Client: What surface of the target does this antibody Fv cover?

Consultant: A mostly helical face, with adjoining loops, of a DUF732 domain-containing protein from Mycolicibacterium anyangense. It mixes hydrophobic patches with charged side chains. Each edit's effect is inferred from a modelled interface, so structures and outcomes alike are computed, not measured.

Client: Here is the target: MAVGLMLGFRAAPAEAVEAWECDIMMPAADRIETALNMVSPNGTPFYVAGQLRNALSPLYGLTAPTSVDLRIRSVLVAADIDNSDPYRPASPEQLATDLATARQDLAAVRADCAP

And here is the starting design: VH: QVQLVQSGAEVKKPGSSVKVSCKASGYTYKYQEIHWVRQAPGQGLEWIGYIVIDLGFAEYNQKFKDKATITADESTNTAYMELSSLRSEDTAVYYCARHDGEGEYWGQGTLVTVSS VL: DIQMTQSPSTLSASVGDRVTITCSASSSDGFVHWYQQKPGKAPKLLIYTTYYLASGVPARFSGSGSGTEFTLTISSLQPDDFATYYCHQFSGLSATFGQGTKVEVK

Backbone model:
């Protein structure tokens, strides 16, 4: 009982996400998922990178670990599509890896914010 | 507890380059995101770009992508920004900044003066 | 290029006044952060994600807005609040600060 109060404000990793954070995270996750579903092995439309960056934008104010993970992997997917990272050249293998990780991070966000 | 300590002021000639460092300390999340922002004398703030130290992943404001190179050394938890082909309009205070859920942390600023 | 426009550029006010600063952003779905900066100091975060007070920020500060229009309000101006205020948005491959609003003694 007293242990819960001691842990709730300092144990940042793996702590419960606040309700107001989920009010931001869940709409962003839905938009991110829509953009990720447009990624295709037969060629991804160029505008998808922009849509993905717009979808993840609300997450920049958040520090919940699952929110940060989703944002970072989503921006890596966007960079893989438009080849914008000067230090990590895009490749089909990198895109596939980042996409798979982004989908795992999506599931983690949804789990953290589940009713 | 998070601190960002930047390298000291620089005076440079036009056409040269400068490398500013930003050493981060304290507790960190899985990914450390260090942003670079500049402020010319009497002017507002301009965002330059950021790096995720743990990944070496950087993105730039398009205005600065031919001016700035942002790198990191994960072993020392230090971000670097190199400015090339310096001109007088690059005279500014350069800040590094990190945001986390308990607050936002800024370095003390590094004055870069470009003069002949 | 993303544009953020603040209004007014300069505001003269007295202690106790209600102060409202407006920011127009080019992104219709974004959130803004508000910063306070005093001469010779790094900016200090006041409001993050349009609505939420940063740690240690007095309750007289508040943020509101949606779409492309956002406001920072100081309900009763205090002597410590004379400073320059910036709105900021991270969107796409760029992040933009407004040009600033200087709040000065009337």
């Amino acid at each position: 009982m007293a242990v819960g109060l001691m842990l709730g404000f300092r144990a940042a990793p793996a702590e419960a996400v606040e309700a107001w954070e989920c009010d931001i995270m869940m709409p962003a996750a839905d938009r991110i998922e829509t953009a990720l579903n447009m990624v295709s092995p037969n060629g991804t439309p160029f505008y998808v990178a922009g849509q993905l960056r717009n979808a993840l934008s609300p997450l920049y104010g958040l520090t919940a670990p699952t929110s940060v993970d989703l944002r970072i992997r989503s921006v890596l997917v966007a960079a893989d599509i438009d080849n914008s990272d000067p230090y990590r050249p895009a490749s089909p293998e990198q895109l596939a890896t980042d996409l798979a990780t982004a989908r795992q991070d999506l599931a983690a966000v949804r789990a953290d914010c589940a009713p | 507890q998070v601190q960002l300590v930047q390298s000291g002021a620089e005076v440079k000639k036009p056409g040269s380059s400068v490398k500013v460092s930003c050493k981060a300390s304290g507790y960190t999340y899985k990914y450390q995101e260090i942003h670079w922002v500049r402020q010319a004398p009497g002017q507002g703030l301009e965002w330059i770009g950021y790096i995720v130290i743990d990944l070496g992943f950087a993105e730039y404001n398009q205005k600065f992508k031919d001016k700035a190179t942002i790198t990191a050394d994960e072993s020392t938890n230090t971000a670097y920004m190199e400015l090339s082909s310096l001109r007088s309009e690059d005279t500014a205070v350069y800040y590094c900044a990190r945001h986390d859920g308990e607050g936002e942390y800024w370095g003390q600023g590094t004055l870069v003066t470009v003069s002949s | 290029d993303i544009q953020m426009t603040q209004s007014p550029s300069t505001l003269s006010a007295s202690v106790g006044d209600r102060v409202t600063i407006t920011c127009s952003a080019s992104s219709s779905d974004g959130f803004v952060h508000w910063y306070q900066q005093k001469p010779g100091k790094a900016p200090k975060l006041l409001i993050y994600t349009t609505y939420y007070l940063a740690s240690g920020v007095p309750a007289r500060f508040s943020g509101s807005g949606s779409g492309t229009e956002f406001t920072l309000t100081i309900s009763s101006l205090q002597p410590d609040d004379f400073a320059t205020y910036y709105c900021h948005q991270f969107s796409g491959l760029s992040a933009t600060f407004g040009q600033g609003t200087k709040v000065e003694v009337k």

How do we refer to residues?

Consultant: H: marks the binder's heavy chain and L: its light chain, and target residues have no prefix. Numbering runs sequentially along each chain. Each variant is compared with the working design, the best so far.

Client: Should H:Glu33 to Gln with L:His33 to Gln be considered a predicted gain in binding?

Consultant: No, a large predicted loss. H:Glu33, in CDR-H1, forms a salt bridge with Arg71, while L:His33, in CDR-L1, only grazes Gly61. The variant has no reliable placement on the target. Losing the charge opposite Arg71 is a plausible cause, but the two edits cannot be separated.

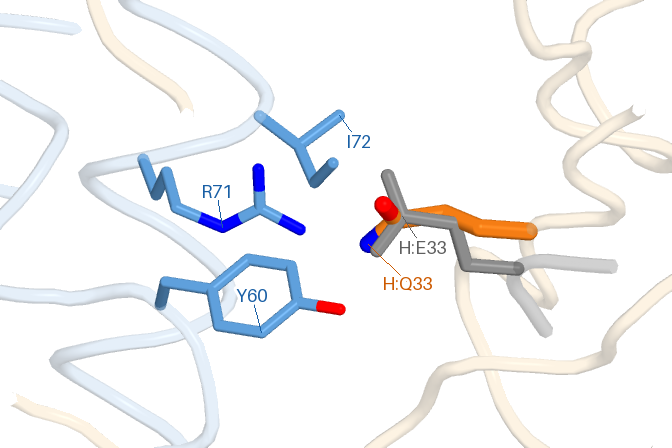
H:Glu33 to Gln near Tyr60, Arg71 and Ile72, with the old side chain gray, the new one orange and target residues blue. Each close-up shows one of several predicted models, with close polar atoms joined by dashes; only those that persist from model to model count as bonds in the text.

Client: Does H:Tyr27 to Gln with H:Phe57 to Asn weaken or strengthen the predicted grip?

Consultant: It weakens it greatly. Position H:27 has no consistent contact either way. H:Phe57, in CDR-H2, lies across Val75, Leu76, Ala79 and Asp85, whereas the small, polar Asn keeps only Leu76. New contacts, including a backbone hydrogen bond from H:Ala58 to Asp85, do not compensate. Uncovering this largely hydrophobic patch probably hurts, though that edit is not isolated.

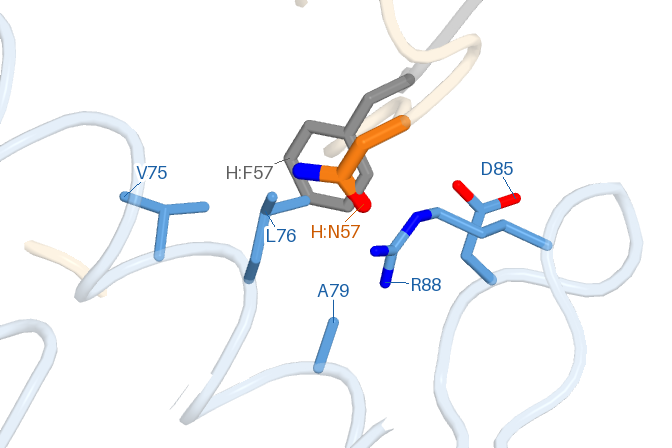
H:Phe57 to Asn beside Val75, Leu76, Ala79 and Asp85.

Client: Determine whether predicted binding rises after L:Tyr52 to Arg.

Consultant: Yes, it rises, and this becomes the working design. Both side chains rest against Trp20 from CDR-L2, so the contacts alone do not explain the gain. Arginine's flat, positive end may stack well on the indole ring, a cation–π interaction.

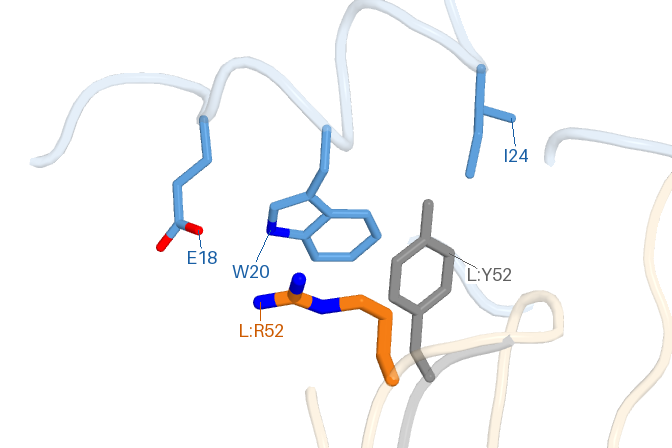
L:Tyr52 to Arg near Glu18, Trp20 and Ile24.

Client: True or false: H:Glu33 to Asp with L:Asp29 to Tyr is predicted to bind less tightly than the working design.

Consultant: True, far less tightly. L:Asp29, in CDR-L1, has no stable contact beforehand, H:Glu33 pairs with Arg71, and the variant yields no dependable complex. Asp keeps the charge but is one carbon shorter, so it may not reach Arg71. The added tyrosine could also be responsible.

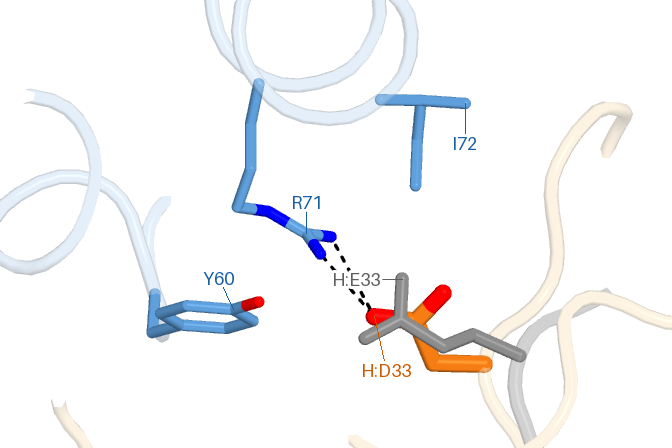
H:Glu33 to Asp near Tyr60, Arg71 and Ile72.

Client: Is complex formation favoured or disfavoured by H:Tyr31 to Asp with H:Gly56 to Ser?

Consultant: Strongly disfavoured in the prediction. H:Tyr31, in CDR-H1, leans on Asp69 and Ile72 and hydrogen-bonds to Arg73, while H:Gly56, in CDR-H2, makes no lasting contact. The variant's position is too uncertain to assign contacts. Asp removes the ring and could repel Asp69, though replacing glycine might also strain its loop.

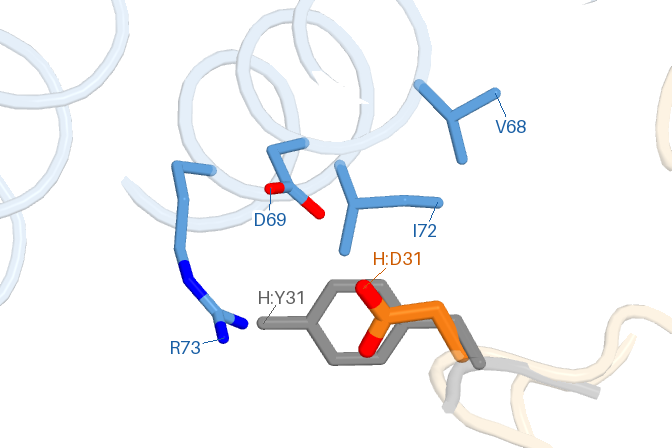
H:Tyr31 to Asp among Val68, Asp69, Ile72 and Arg73.

Client: What's the predicted binding outcome of L:Phe90 to Val?

Consultant: A large reduction. This CDR-L3 residue meets Tyr60 before and after, but the binder shifts. H:His99 leaves Gly61, L:His33 leaves Tyr60 and L:Thr49 leaves Ile24, while L:Phe31 gains Gly61 and L:Thr49 gains Trp20. The aromatic ring seems to help seat its neighbours.

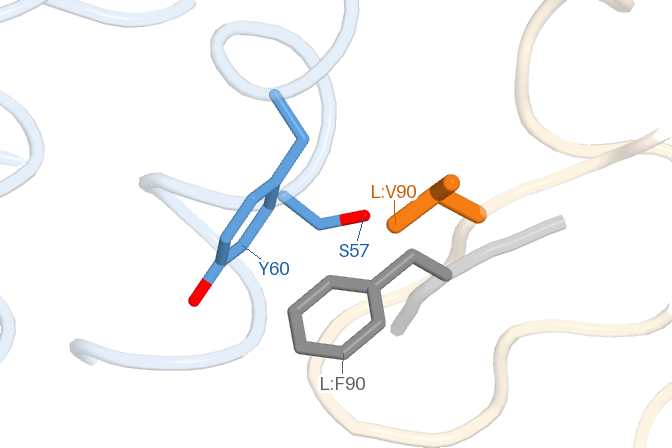
L:Phe90 to Val beside Ser57 and Tyr60.

Client: Does H:Tyr31 to Thr count as a predicted gain in binding?

Consultant: No, predicted binding drops sharply. Thr only brushes Val68, Asp69 and Ile72, and the hydrogen bond to Arg73 disappears. H:Tyr29 also loses its hold on Val68 and Asp69, although H:Val52 gains Ile72. This lone edit suggests that a hydroxyl is not enough without tyrosine's reach and broad ring.

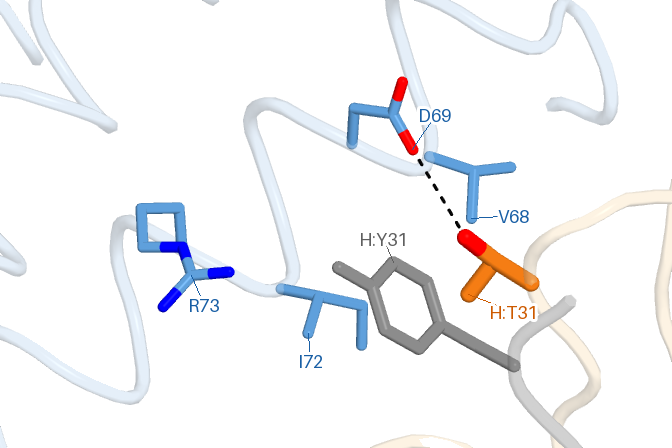
H:Tyr31 to Thr among Val68, Asp69, Ile72 and Arg73.

Client: Is the predicted grip weaker or stronger with H:Leu55 to Val and H:Glu59 to Gln?

Consultant: Much weaker. In CDR-H2, Val settles against Leu76, where H:Leu55 only skims Ile72 and Leu76. Gln, however, trades the salt bridge between H:Glu59 and Arg53 for faint contact with Arg53 and Val75. Elsewhere, H:Tyr29 and H:Val52 gain contacts and L:Thr49 loses Ile24. The missing charge is the likelier cause, but neither edit is tested alone.

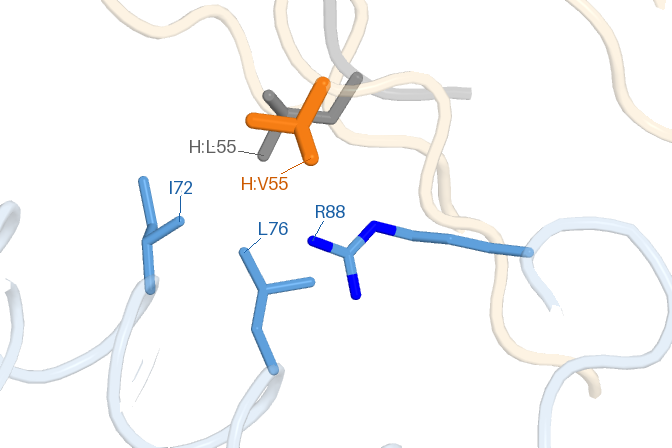
H:Leu55 to Val near Ile72, Leu76 and Arg88.

Client: Does predicted binding rise after L:Leu93 to Thr?

Consultant: No, it stays about flat, so the working design stands. Either side chain sits against Arg53 from CDR-L3. L:Asp29 gains a salt bridge with Arg31 while H:His99 loses Gly61, changes that may cancel. Leucine's hydrophobic bulk appears dispensable here.

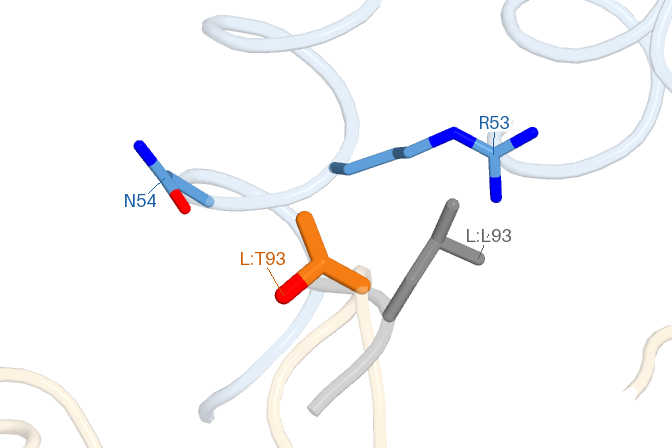
L:Leu93 to Thr beside Arg53 and Asn54.

Client: True or false: L:Phe90 to Asn is expected to bind less tightly than the working design.

Consultant: True, predicted binding is weaker. Asn still touches Tyr60, but the binder again moves and H:His99 again loses Gly61. A small polar residue, like a small hydrophobic one, seems a poor substitute for the ring.

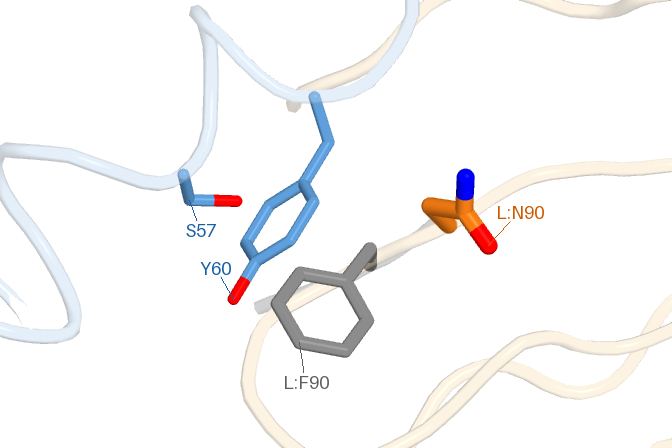
L:Phe90 to Asn beside Ser57 and Tyr60.

Client: Do H:Phe57 to Ile and L:Thr49 to Ala favour or disfavour the complex?

Consultant: They are predicted to disfavour it heavily. Ile keeps Leu76 and Asp85 but gives up Val75 and Ala79. In CDR-L2, Ala hardly reaches Ile24, which L:Thr49 rests against. New contacts with Ile72, Val75 and Tyr87 do not make up for this. Both edits shrink the contact surface, so either could contribute.

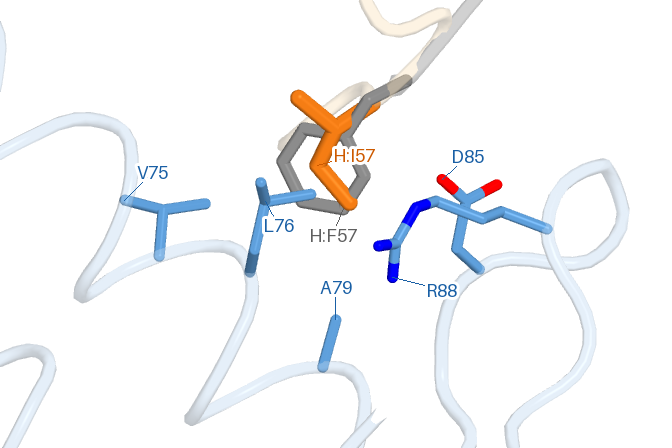
H:Phe57 to Ile beside Val75, Leu76, Ala79 and Asp85.

Client: What does H:Leu55 to Arg do to predicted binding?

Consultant: It reduces it. Arg replaces light contact with Ile72 and Leu76 by a salt bridge with Asp69. But the binder shifts, H:Lys30 loses its own bridge to Asp69, and H:Tyr29 lets go of Val68 and Asp69. Despite gains at Ile72 and Trp20, the new bridge appears to displace more than it supplies.

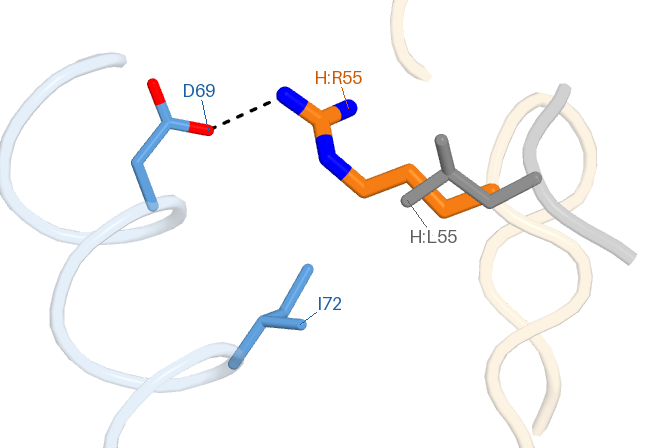
H:Leu55 to Arg near Asp69 and Ile72, with the old binder laid onto the new pose.

Client: Should L:Leu93 to Ser be considered a predicted gain in binding?

Consultant: Yes, it gains predicted binding and becomes the working design. Ser stays against Arg53, and L:Asp29 picks up Asn54. Since Thr also carries a hydroxyl yet brings no gain, serine's smaller size may be what lets this region fit more closely.

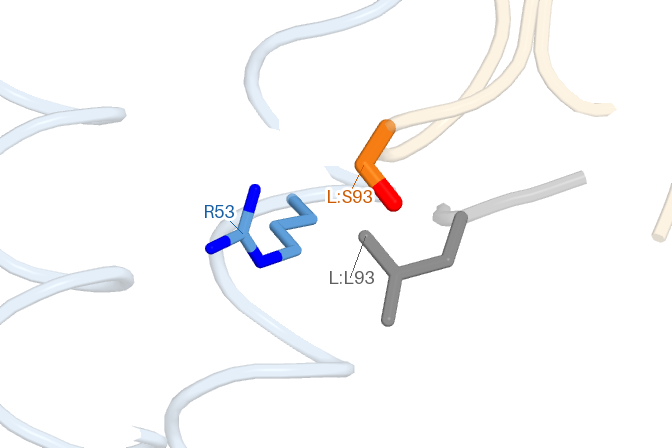
L:Leu93 to Ser beside Arg53.

Client: Does H:Gly101 to Ser with L:Ala95 to Ser weaken or strengthen the predicted grip?

Consultant: It strengthens it, and both edits are carried forward. In CDR-H3, H:Gly101 scarcely meets Gly61 and Thr63, whereas Ser nestles against Thr63. Position L:95, in CDR-L3, has no regular contact either way. H:Glu59 also gains a hydrogen bond to Ser84, and L:His88 meets Tyr60. Filling space by Thr63 may help, but an indirect effect of L:Ser95 is possible too.

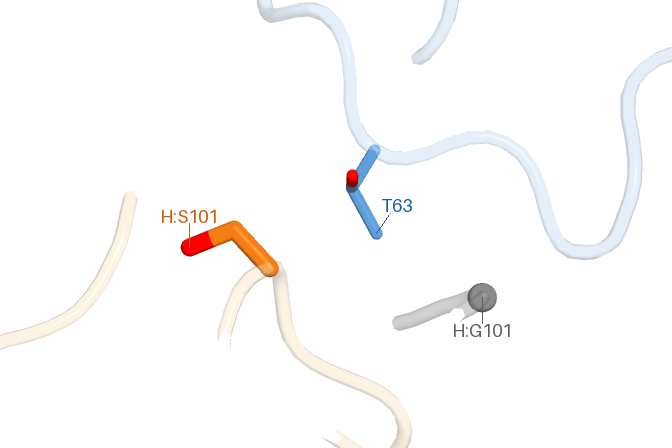
H:Gly101 to Ser beside Thr63, with the old binder laid onto the new pose.

Client: On this working design, determine whether predicted binding rises after L:Phe90 to Val.

Consultant: No, it falls, though less steeply than before. Val retains Tyr60, but the hydrogen bonds from H:Glu59 to Ser84 and from L:Ser93 to Arg53 go, as does the contact between L:Asp29 and Asn54. Again, the ring seems to support contacts beyond its own.

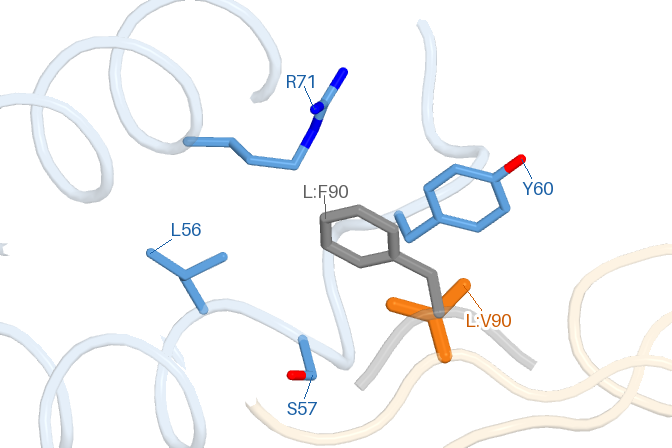
L:Phe90 to Val near Leu56, Ser57, Tyr60 and Arg71.

Client: True or false: H:Glu33 to Trp is predicted to bind less tightly than the working design.

Consultant: True, by a wide margin. Trp cannot form the salt bridge with Arg71, and no credible arrangement of the complex emerges. This edit isolates the position, though not lost charge from added bulk. Together with the Gln and Asp variants, it suggests a need for both glutamate's charge and its length.

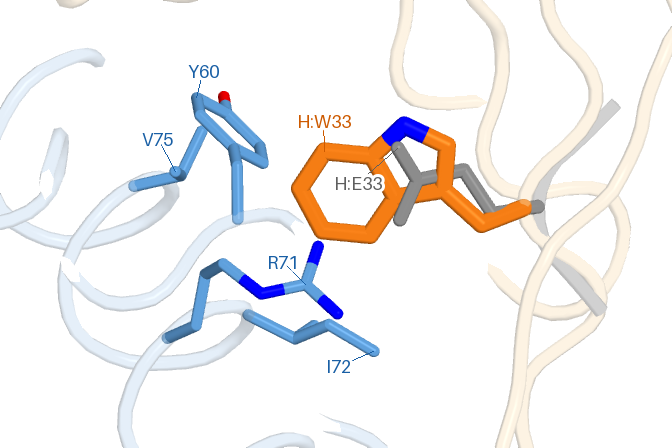
H:Glu33 to Trp near Tyr60, Arg71, Ile72 and Val75.

Client: Which design is best overall?

Consultant: The one combining L:Tyr52 to Arg, L:Leu93 to Ser, H:Gly101 to Ser and L:Ala95 to Ser. Its predicted binding is far better than the start's, and its interface is modelled with confidence.

Its sequence is: VH: QVQLVQSGAEVKKPGSSVKVSCKASGYTYKYQEIHWVRQAPGQGLEWIGYIVIDLGFAEYNQKFKDKATITADESTNTAYMELSSLRSEDTAVYYCARHDSEGEYWGQGTLVTVSS VL: DIQMTQSPSTLSASVGDRVTITCSASSSDGFVHWYQQKPGKAPKLLIYTTYRLASGVPARFSGSGSGTEFTLTISSLQPDDFATYYCHQFSGSSSTFGQGTKVEVK

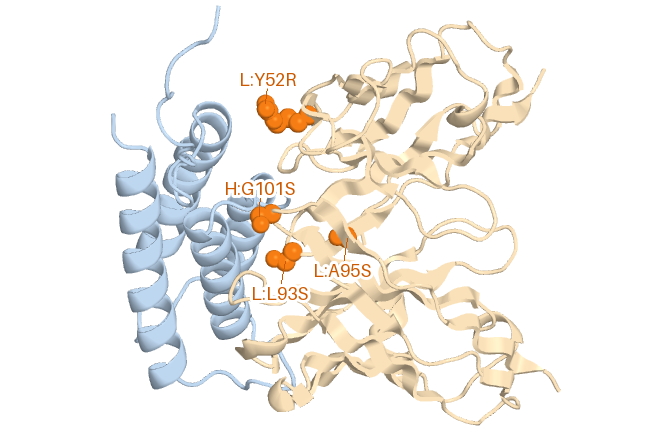
The whole final complex, with the target pale blue, the binder pale orange and side chains that differ from the start as orange spheres.

Client: What does this target want from a binder?

Consultant: The predictions favour aromatic rings at H:Tyr31, against Asp69, Ile72 and Arg73, and at L:Phe90, against Tyr60, along with glutamate at H:33 facing Arg71. On evidence from paired edits only, they also favour H:Phe57 over the Val75, Leu76 and Ala79 patch, and H:Glu59 opposite Arg53.

Around these anchors, they favour arginine at L:52 against Trp20, a small serine at L:93 beside Arg53, and serines at H:101 and L:95 taken together. They argue against shrinking the anchoring rings, neutralising or reshaping those glutamates, and adding a positive charge at H:55 that competes for Asp69, which H:Tyr29 and H:Lys30 already engage.